The target is a retrotransposon gag domain-containing protein from Glomeraceae, possibly a single domain of it.

Target sequence: MERPSTPPSILRLQSDQEFELPAPRQDDRSISEYFEFIKFYTLLQNKDLDDIDIKVKFIVGLSPDNKKCAEEFGKYKAGELKQGNESIRKFYQKLERLRKLSECDEEDLRKKIFCGISSKNQDEVKLWGMNLPLDELIERLETLEQLSE

Starting minibinder sequence: NEKKERKRKKRKKYISSLKEKNKDAEEEDVEEAVDFLTVLLEIVSEEDDDDDDDDIDEIFSWLESLFVDLVLLIRALKKQ

A model of the two together, with the target as the first chain:
């Protein structure tokens, strides 16, 4: 292949060797920062943002935290999100954020909290907590957890 | 504020339309993809509480375009 008489620029070295940039990854960046890098990556690939390959690379490179958040949102809506080993205060805070995202009311949140706590704590709530304001319900569950430690 | 609420309403209408258009795809896969994009759009909204709305409109528009390619989004999510 014949080249022009001028020296190639650093950007044109890639035309003499197949060079593929590493797949983009979000890592610790915000989604907004990651998107700015995706725009830059797209220009270097000589593509545009409508390219399906760019869209797939964006999704595949998102941090696991985004995928986990989406999985928890799906479980919340299905009534399948469980407290597990986290504190009731942390579980409540997570569910309140998911409630806002799903635009559900507080009665739905109460049901999701009840379904997500342990069966032992469900039995306790049936005895004294069914009519408590949500804040008081959470405070009493938090006290039960502290007594068990 | 009003600007975030209008974006949420626009997003909500768009998502409802896409669910209708994609009823023949596996319903669990469609719901997972919609949930993922809904979460991404909310996270981006939370990242930018500043006055520079032009930058956030660009990423919102681009992320919304991922709904057009929902089948490919589903495939990409399964590759993770």
């Amino acid at each position: 292949m014949e080249r022009p008489s001028t020296p190639p620029s650093i950007l044109r070295l890639q035309s003499d060797q197949e060079f593929e940039l590493p797949a983009p990854r979000q890592d610790d960046r915000s989604i907004s920062e990651y998107f700015e890098f995706i725009k830059f990556y797209t220009l270097l690939q000589n593509k545009d943002l409508d390219d399906i390959d760019i869209k797939v690379k964006f999704i595949v490179g998102l941090s696991p935290d985004n995928k986990k958040c989406a999985e928890e949102f799906g479980k919340y809506k299905a009534g399948e999100l469980k407290q597990g080993n986290e504190s009731i205060r942390k579980f409540y805070q997570k569910l309140e954020r998911l409630r806002k995202l799903s635009e559900c009311d507080e009665e739905d949140l109460r049901k999701k909290i009840f379904c997500g706590i342990s069966s032992k704590n469900q039995d306790e709530v049936k005895l004294w907590g069914m009519n408590l304001p949500l804040d008081e319900l959470i405070e009493r569950l938090e006290t039960l957890e502290q007594l068990s430690e | 504020n009003e600007k975030k609420e209008r974006k949420r309403k626009k997003r909500k209408k768009y998502i409802s339309s896409l669910k209708e258009k994609n009823k023949d795809a596996e319903e669990e896969d469609v719901e997972e993809a919609v949930d993922f994009l809904t979460v991404l759009l909310e996270i981006v909204s939370e990242e930018d509480d500043d006055d520079d709305d032009d930058d956030i409109d660009e990423i919102f528009s681009w992320l919304e375009s991922l709904f057009v390619d929902l089948v490919l989004l589903i495939r990409a999510l399964k590759k993770q």

All structures and binding effects described here are computed, and none has been measured.

The first trial combines K12H and D35G in the starting design and is predicted to be deleterious. Binder Lys12 forms a salt bridge with target Glu103, whereas histidine makes no steady contact, although binder Arg8 takes up the pairing. Binder Asp35 lies against target Phe73 and pairs with Lys77; glycine only grazes them and may also loosen the second helix. Either mutation could be responsible.

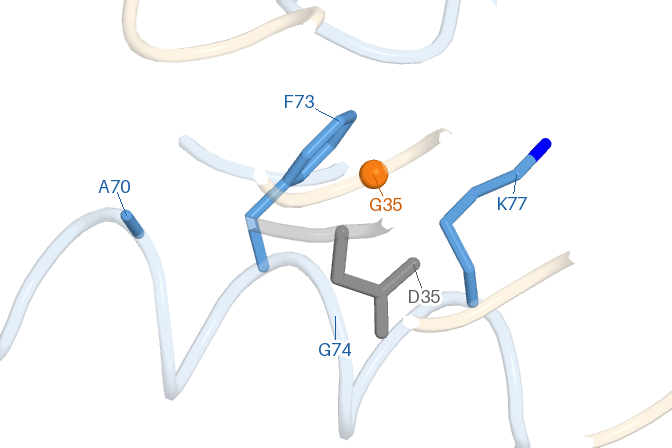
D35G near target Phe73, Gly74 and Lys77, with the old side chain gray, the new one orange and target residues blue. These views use one predicted model apiece and draw its polar contacts as dashes; the text follows the consensus of the predictions, so the two can differ.

The V44F and E46D variant is expected to be a much weaker binder. In the incumbent, Val44 touches target Ile31 and Glu46 pairs with target Arg97. The variant cannot be placed reliably on the target, so crowding by phenylalanine and the shorter reach of aspartate are only possible explanations.

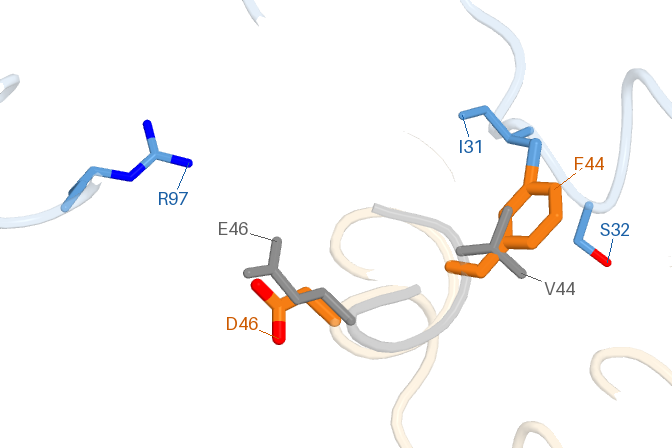
V44F and E46D with target Ile31, Ser32 and Arg97.

L40N is predicted to be strongly deleterious. Binder Leu40 rests against target Leu62 and Asn66, and with asparagine no dependable binding arrangement emerges. A polar amide is probably a poor replacement for leucine on this largely nonpolar face.

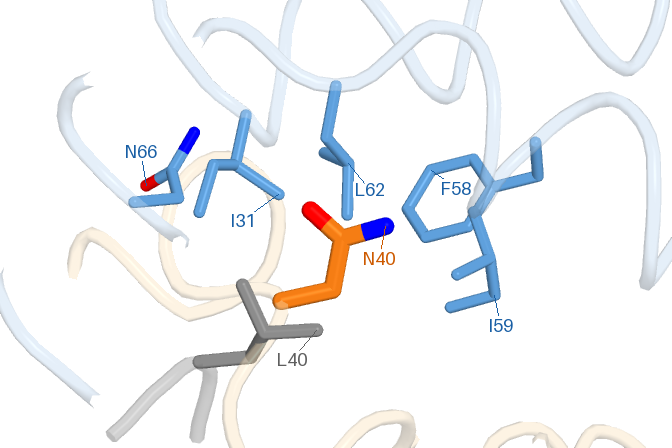
L40N laid onto the incumbent's pose, near target Ile59, Leu62 and Asn66.

With V44L, the design is expected to be a weaker binder. Leucine meets target Ile31 just as valine does, so the extra carbon brings no new partner. The contacts do not explain the decline.

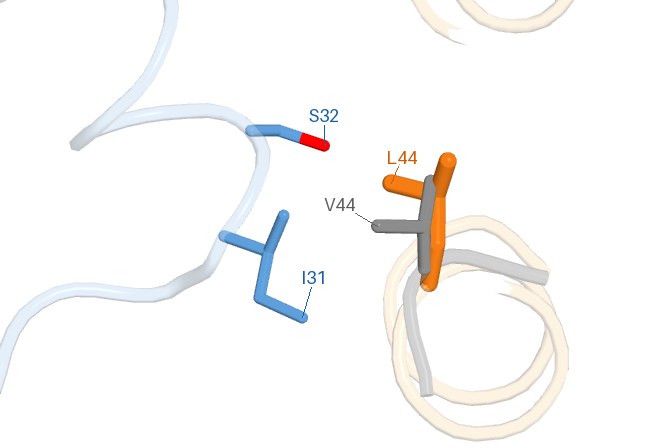
V44L beside target Ile31 and Ser32.

A strongly deleterious effect is predicted for E47R. Binder Glu47 sits against target Ser30 and Ile31, hydrogen bonding to the backbone of Ile31 and Ser32 and to the Ser32 side chain. This is the start of a target helix, where exposed backbone NH groups suit a carboxylate. Arginine cannot accept such bonds, which may be why the variant finds no well-defined pose.

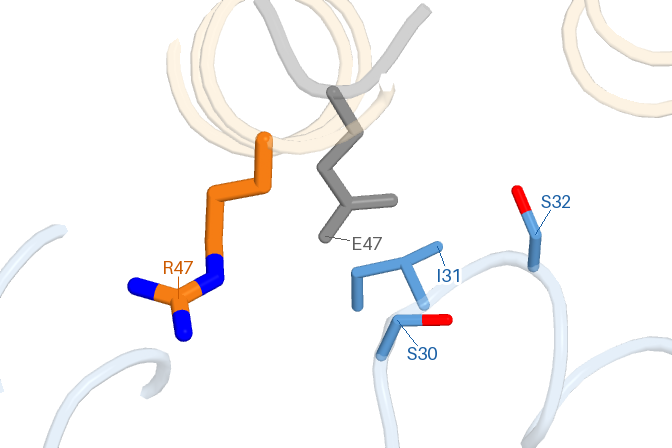
E47R with target Ser30, Ile31 and Ser32.

Together, I43V and E46W are predicted to be deleterious. Binder Val43 keeps the contact that isoleucine makes with target Ile31, but Trp46 gives up the salt bridge to target Arg97 and finds no lasting partner. The lost charge pair is a plausible cause, though the smaller valine may contribute.

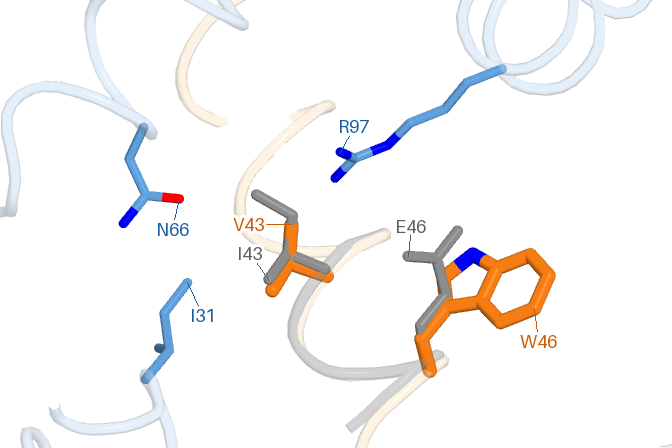
I43V and E46W near target Ile31, Asn66 and Arg97.

Pairing L40Y with D69W is expected to give a much weaker binder. The incumbent holds Leu40 against target Leu62 and Asn66, while Asp69, on its third helix, forms a salt bridge with target Lys55. The variant adds bulk at both sites and removes that charge, but its placement is too uncertain to apportion the loss.

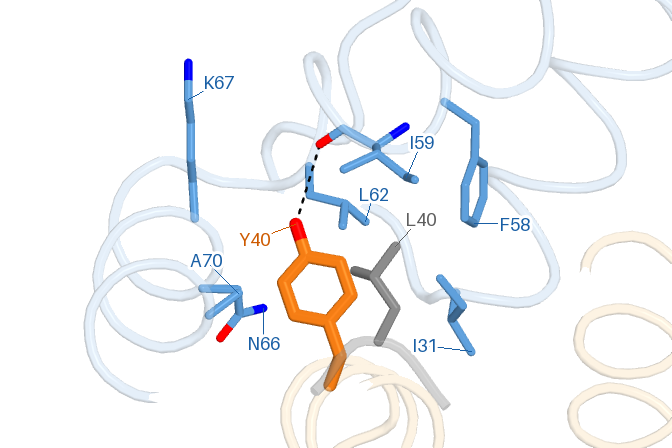
L40Y among target Ile59, Leu62 and Asn66.

The next trial, F36L with L40Y, is predicted to be strongly deleterious. Binder Phe36 spreads across target Ile59, Leu62, Asn66, Lys67 and Ala70, whereas leucine merely brushes Ala70. Tyr40 reaches target Ile59 and Leu62, but the binder shifts, losing the bridge from Glu46 to target Arg97 and part of the hold of Glu47. The tyrosine apparently cannot make up for the missing ring, and may itself disturb the fit.

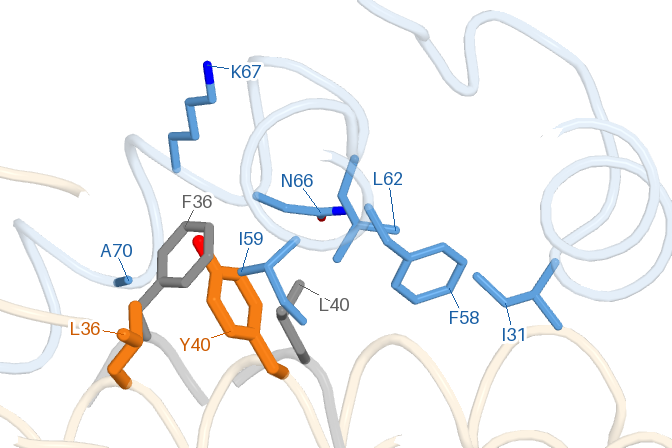
F36L and L40Y near target Ile59, Leu62, Asn66 and Ala70.

L73M is expected to yield a weaker binder. Methionine settles against target Ile59, which binder Leu73 scarcely reaches. However, the binder moves, and its Glu46 and Glu47 lose their links to the side chains of target Arg97 and Ser32, respectively. The local gain seems to cost more elsewhere.

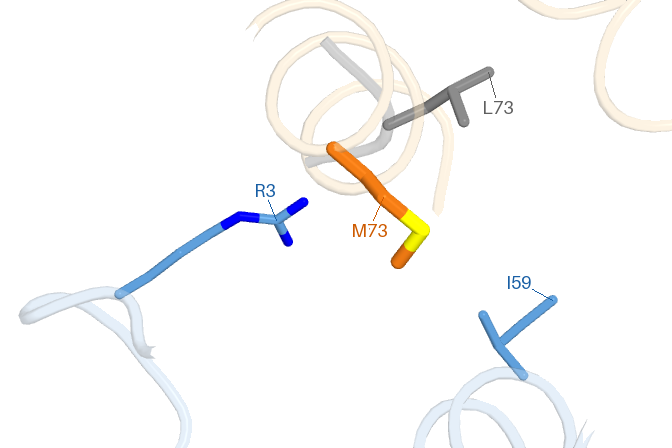
L73M near target Arg3 and Ile59, with the old binder laid onto the new pose.

The conservative mutation E47D is predicted to be deleterious. Aspartate still hydrogen bonds to the backbone of target Ile31, but loses the bonds to Ser32 and the packing against Ser30 and Ile31. Taken with E47R, this suggests that the site needs both the charge and the length of glutamate.

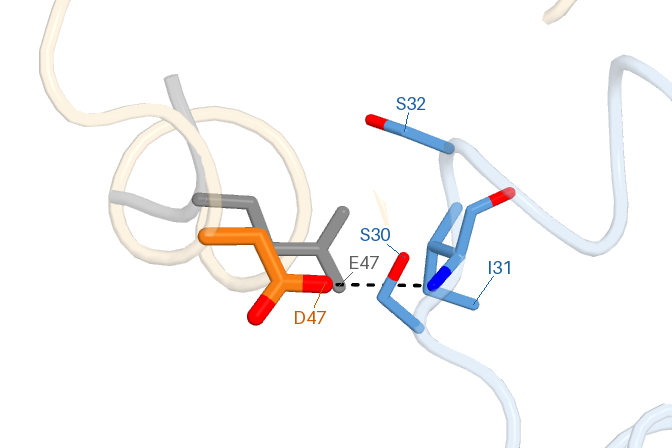
E47D with target Ser30, Ile31 and Ser32.

For D35S, the prediction is a weaker binder. Serine stays against target Phe73 but offers Lys77 a hydrogen bond in place of a salt bridge, and binder Glu46 lets go of target Arg97. As with the earlier glycine variant, the result is consistent with a preference for negative charge at position 35.

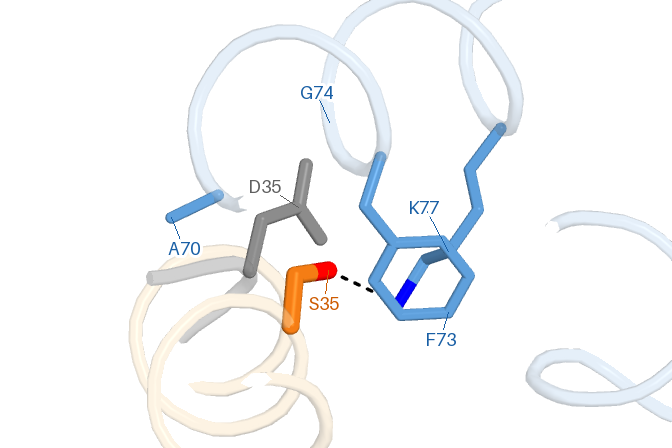
D35S beside target Phe73, Gly74 and Lys77.

A25E and A76E are jointly predicted to be deleterious. Neither binder position, the first in a loop and the second in the third helix, has a steady target contact before or after. Binder Ser65 gains a backbone hydrogen bond with target Lys55, so the contacts leave the decline unexplained.

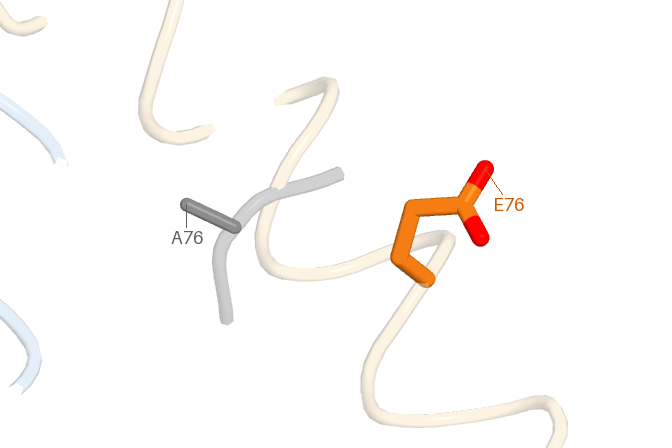
A76E, with the old binder laid onto the new pose and no target residue close enough to draw.

The variant carrying I59L and L77A is expected to be a stronger binder. Binder Leu59 keeps the contacts of isoleucine with target Ile31 and Phe35 and adds Ser32, while position 77 stays clear of the target. Binder Asp35 now also leans on target Lys77, and Ile43 on target Asn66, although the Lys12 salt bridge and some other contacts lapse. Leucine may fit this patch better or favor the helix, but its effect is not isolated from that of L77A. Both mutations pass into the new incumbent.

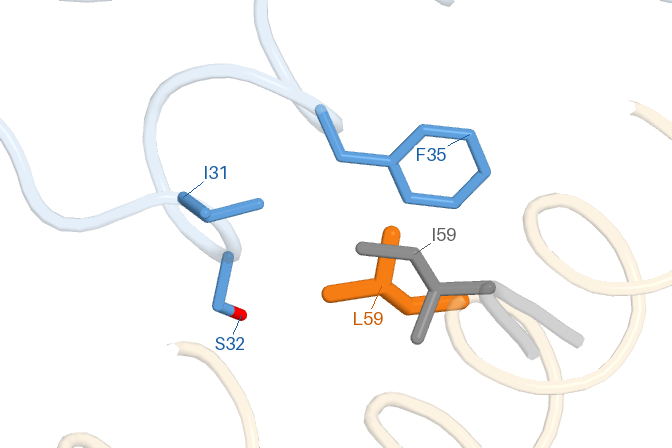
I59L against target Ile31, Ser32 and Phe35.

On this background, I43T is predicted to be deleterious. Binder Ile43 contacts target Ile31, Asn66 and Cys69; threonine retains only Ile31 of these and hydrogen bonds to Arg97. That bond probably does not repay the lost packing, a reading compatible with the earlier variant containing the smaller Val43.

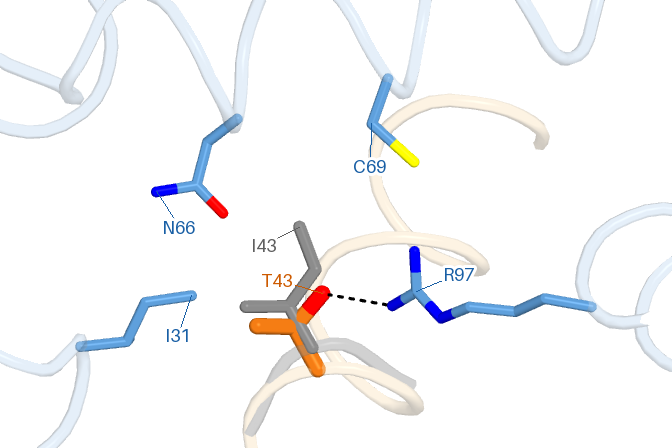
I43T among target Ile31, Asn66, Cys69 and Arg97.

L18F is predicted to be strongly beneficial. Neither side chain, in the binder's first helix, makes steady contact with the target. Elsewhere, binder Lys12 regains its salt bridge to target Glu103, Phe36 its contact with Leu62, and Glu47 its hydrogen bond to Ser32. Some contacts disappear, including those of binder Glu31 with target Lys77 and binder Leu59 with target Ile31. The effect is presumably indirect, perhaps through packing within the binder. L18F joins I59L and L77A in the incumbent.

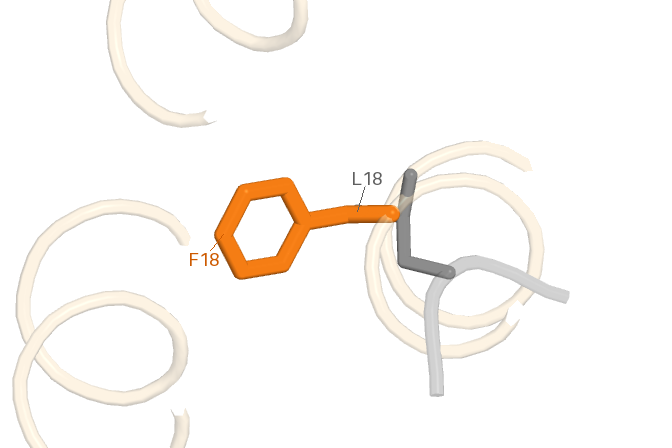
L18F, with no target residue close enough to draw.

Adding L73I is expected to make a much weaker binder. Binder Leu73 now only skims target Val56, whereas isoleucine engages Ile52, Lys55 and Val56. Meanwhile, binder Ser65 loses a hydrogen bond to target Lys55, Ile43 leaves target Asn66, and binder Asp55 comes near the like-charged target Glu36. As with methionine, closer contact at position 73 appears to unsettle the wider interface.

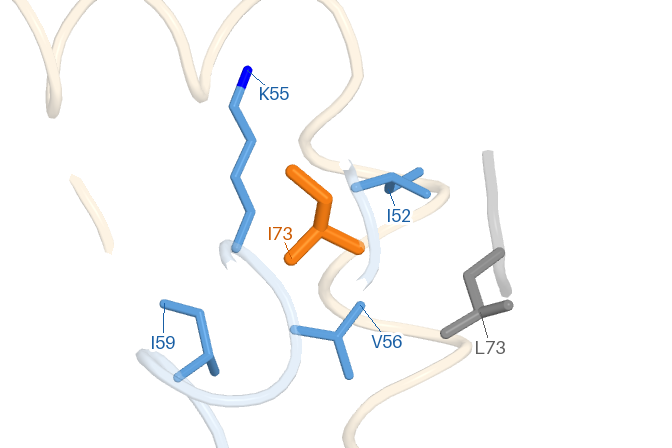
L73I near target Ile52, Lys55 and Val56, with the old binder laid onto the new pose.

The combination of L59V and L66F is predicted to be strongly deleterious. In the incumbent, Leu59 touches target Phe35, and Leu66 nestles against target Lys55, Phe58 and Ile59. No credible pose is found for the variant. Valine may fall short or phenylalanine may crowd its site, and the trial cannot distinguish the two.

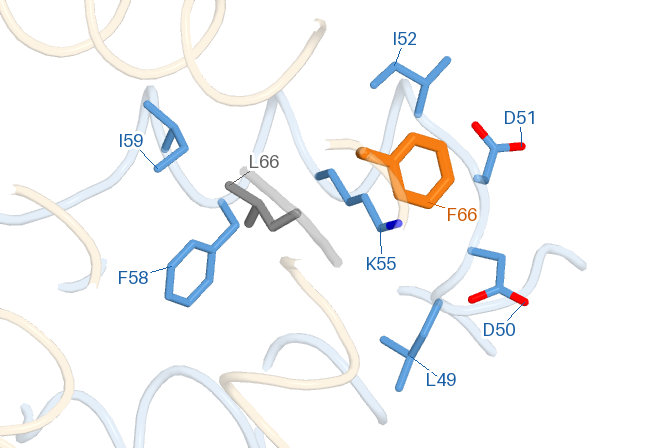
L66F laid onto the incumbent's pose, near target Lys55, Phe58 and Ile59.

The best design overall carries L18F, I59L and L77A. It is expected to be a much stronger binder than the starting design, and its interface is modelled with confidence.

Final sequence: NEKKERKRKKRKKYISSFKEKNKDAEEEDVEEAVDFLTVLLEIVSEEDDDDDDDDIDELFSWLESLFVDLVLLIRAAKKQ

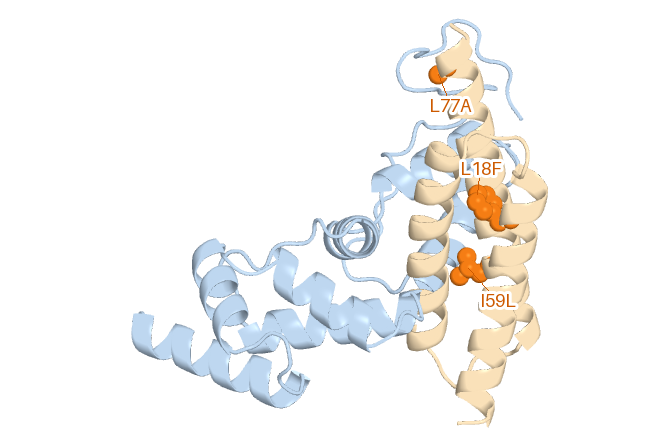
The final complex, with the target pale blue, the binder pale orange and the side chains that differ from the start as orange spheres.

Against this target, the predictions favor a nonpolar face built from the binder's second and third helices. On the second, Phe36 and Leu40 cover target Ile59, Leu62 and Ala70, Val39 meets target Cys69 and Phe73, and Ile43 and Val44 flank target Ile31. On the third, Leu59, Trp62, Leu63 and Leu66 cover target Phe35, Lys55 and Phe58, though Trp62 and Leu63, like Val39, go untested. Away from the interface, phenylalanine is favored at binder position 18.

Around this face, the predictions favor complementary polar groups, most clearly binder Glu47 at the backbone of target Ile31 and Ser32, and binder Asp35 opposite target Lys77. The final model also pairs binder Glu46 with target Arg97, Asp69 with Lys55, and Arg8 and Lys12 with Glu103. The changes to avoid, according to the predictions, are polar residues at binder positions 40 and 43, added bulk at 44, a shorter or positive side chain at 47, loss of charge at 35, and closer packing at 73. Smaller residues at 36 and 59, larger ones at 40 and 66, and replacements of Lys12, Glu46 or Asp69 are also suspect, but the evidence comes only from paired mutations.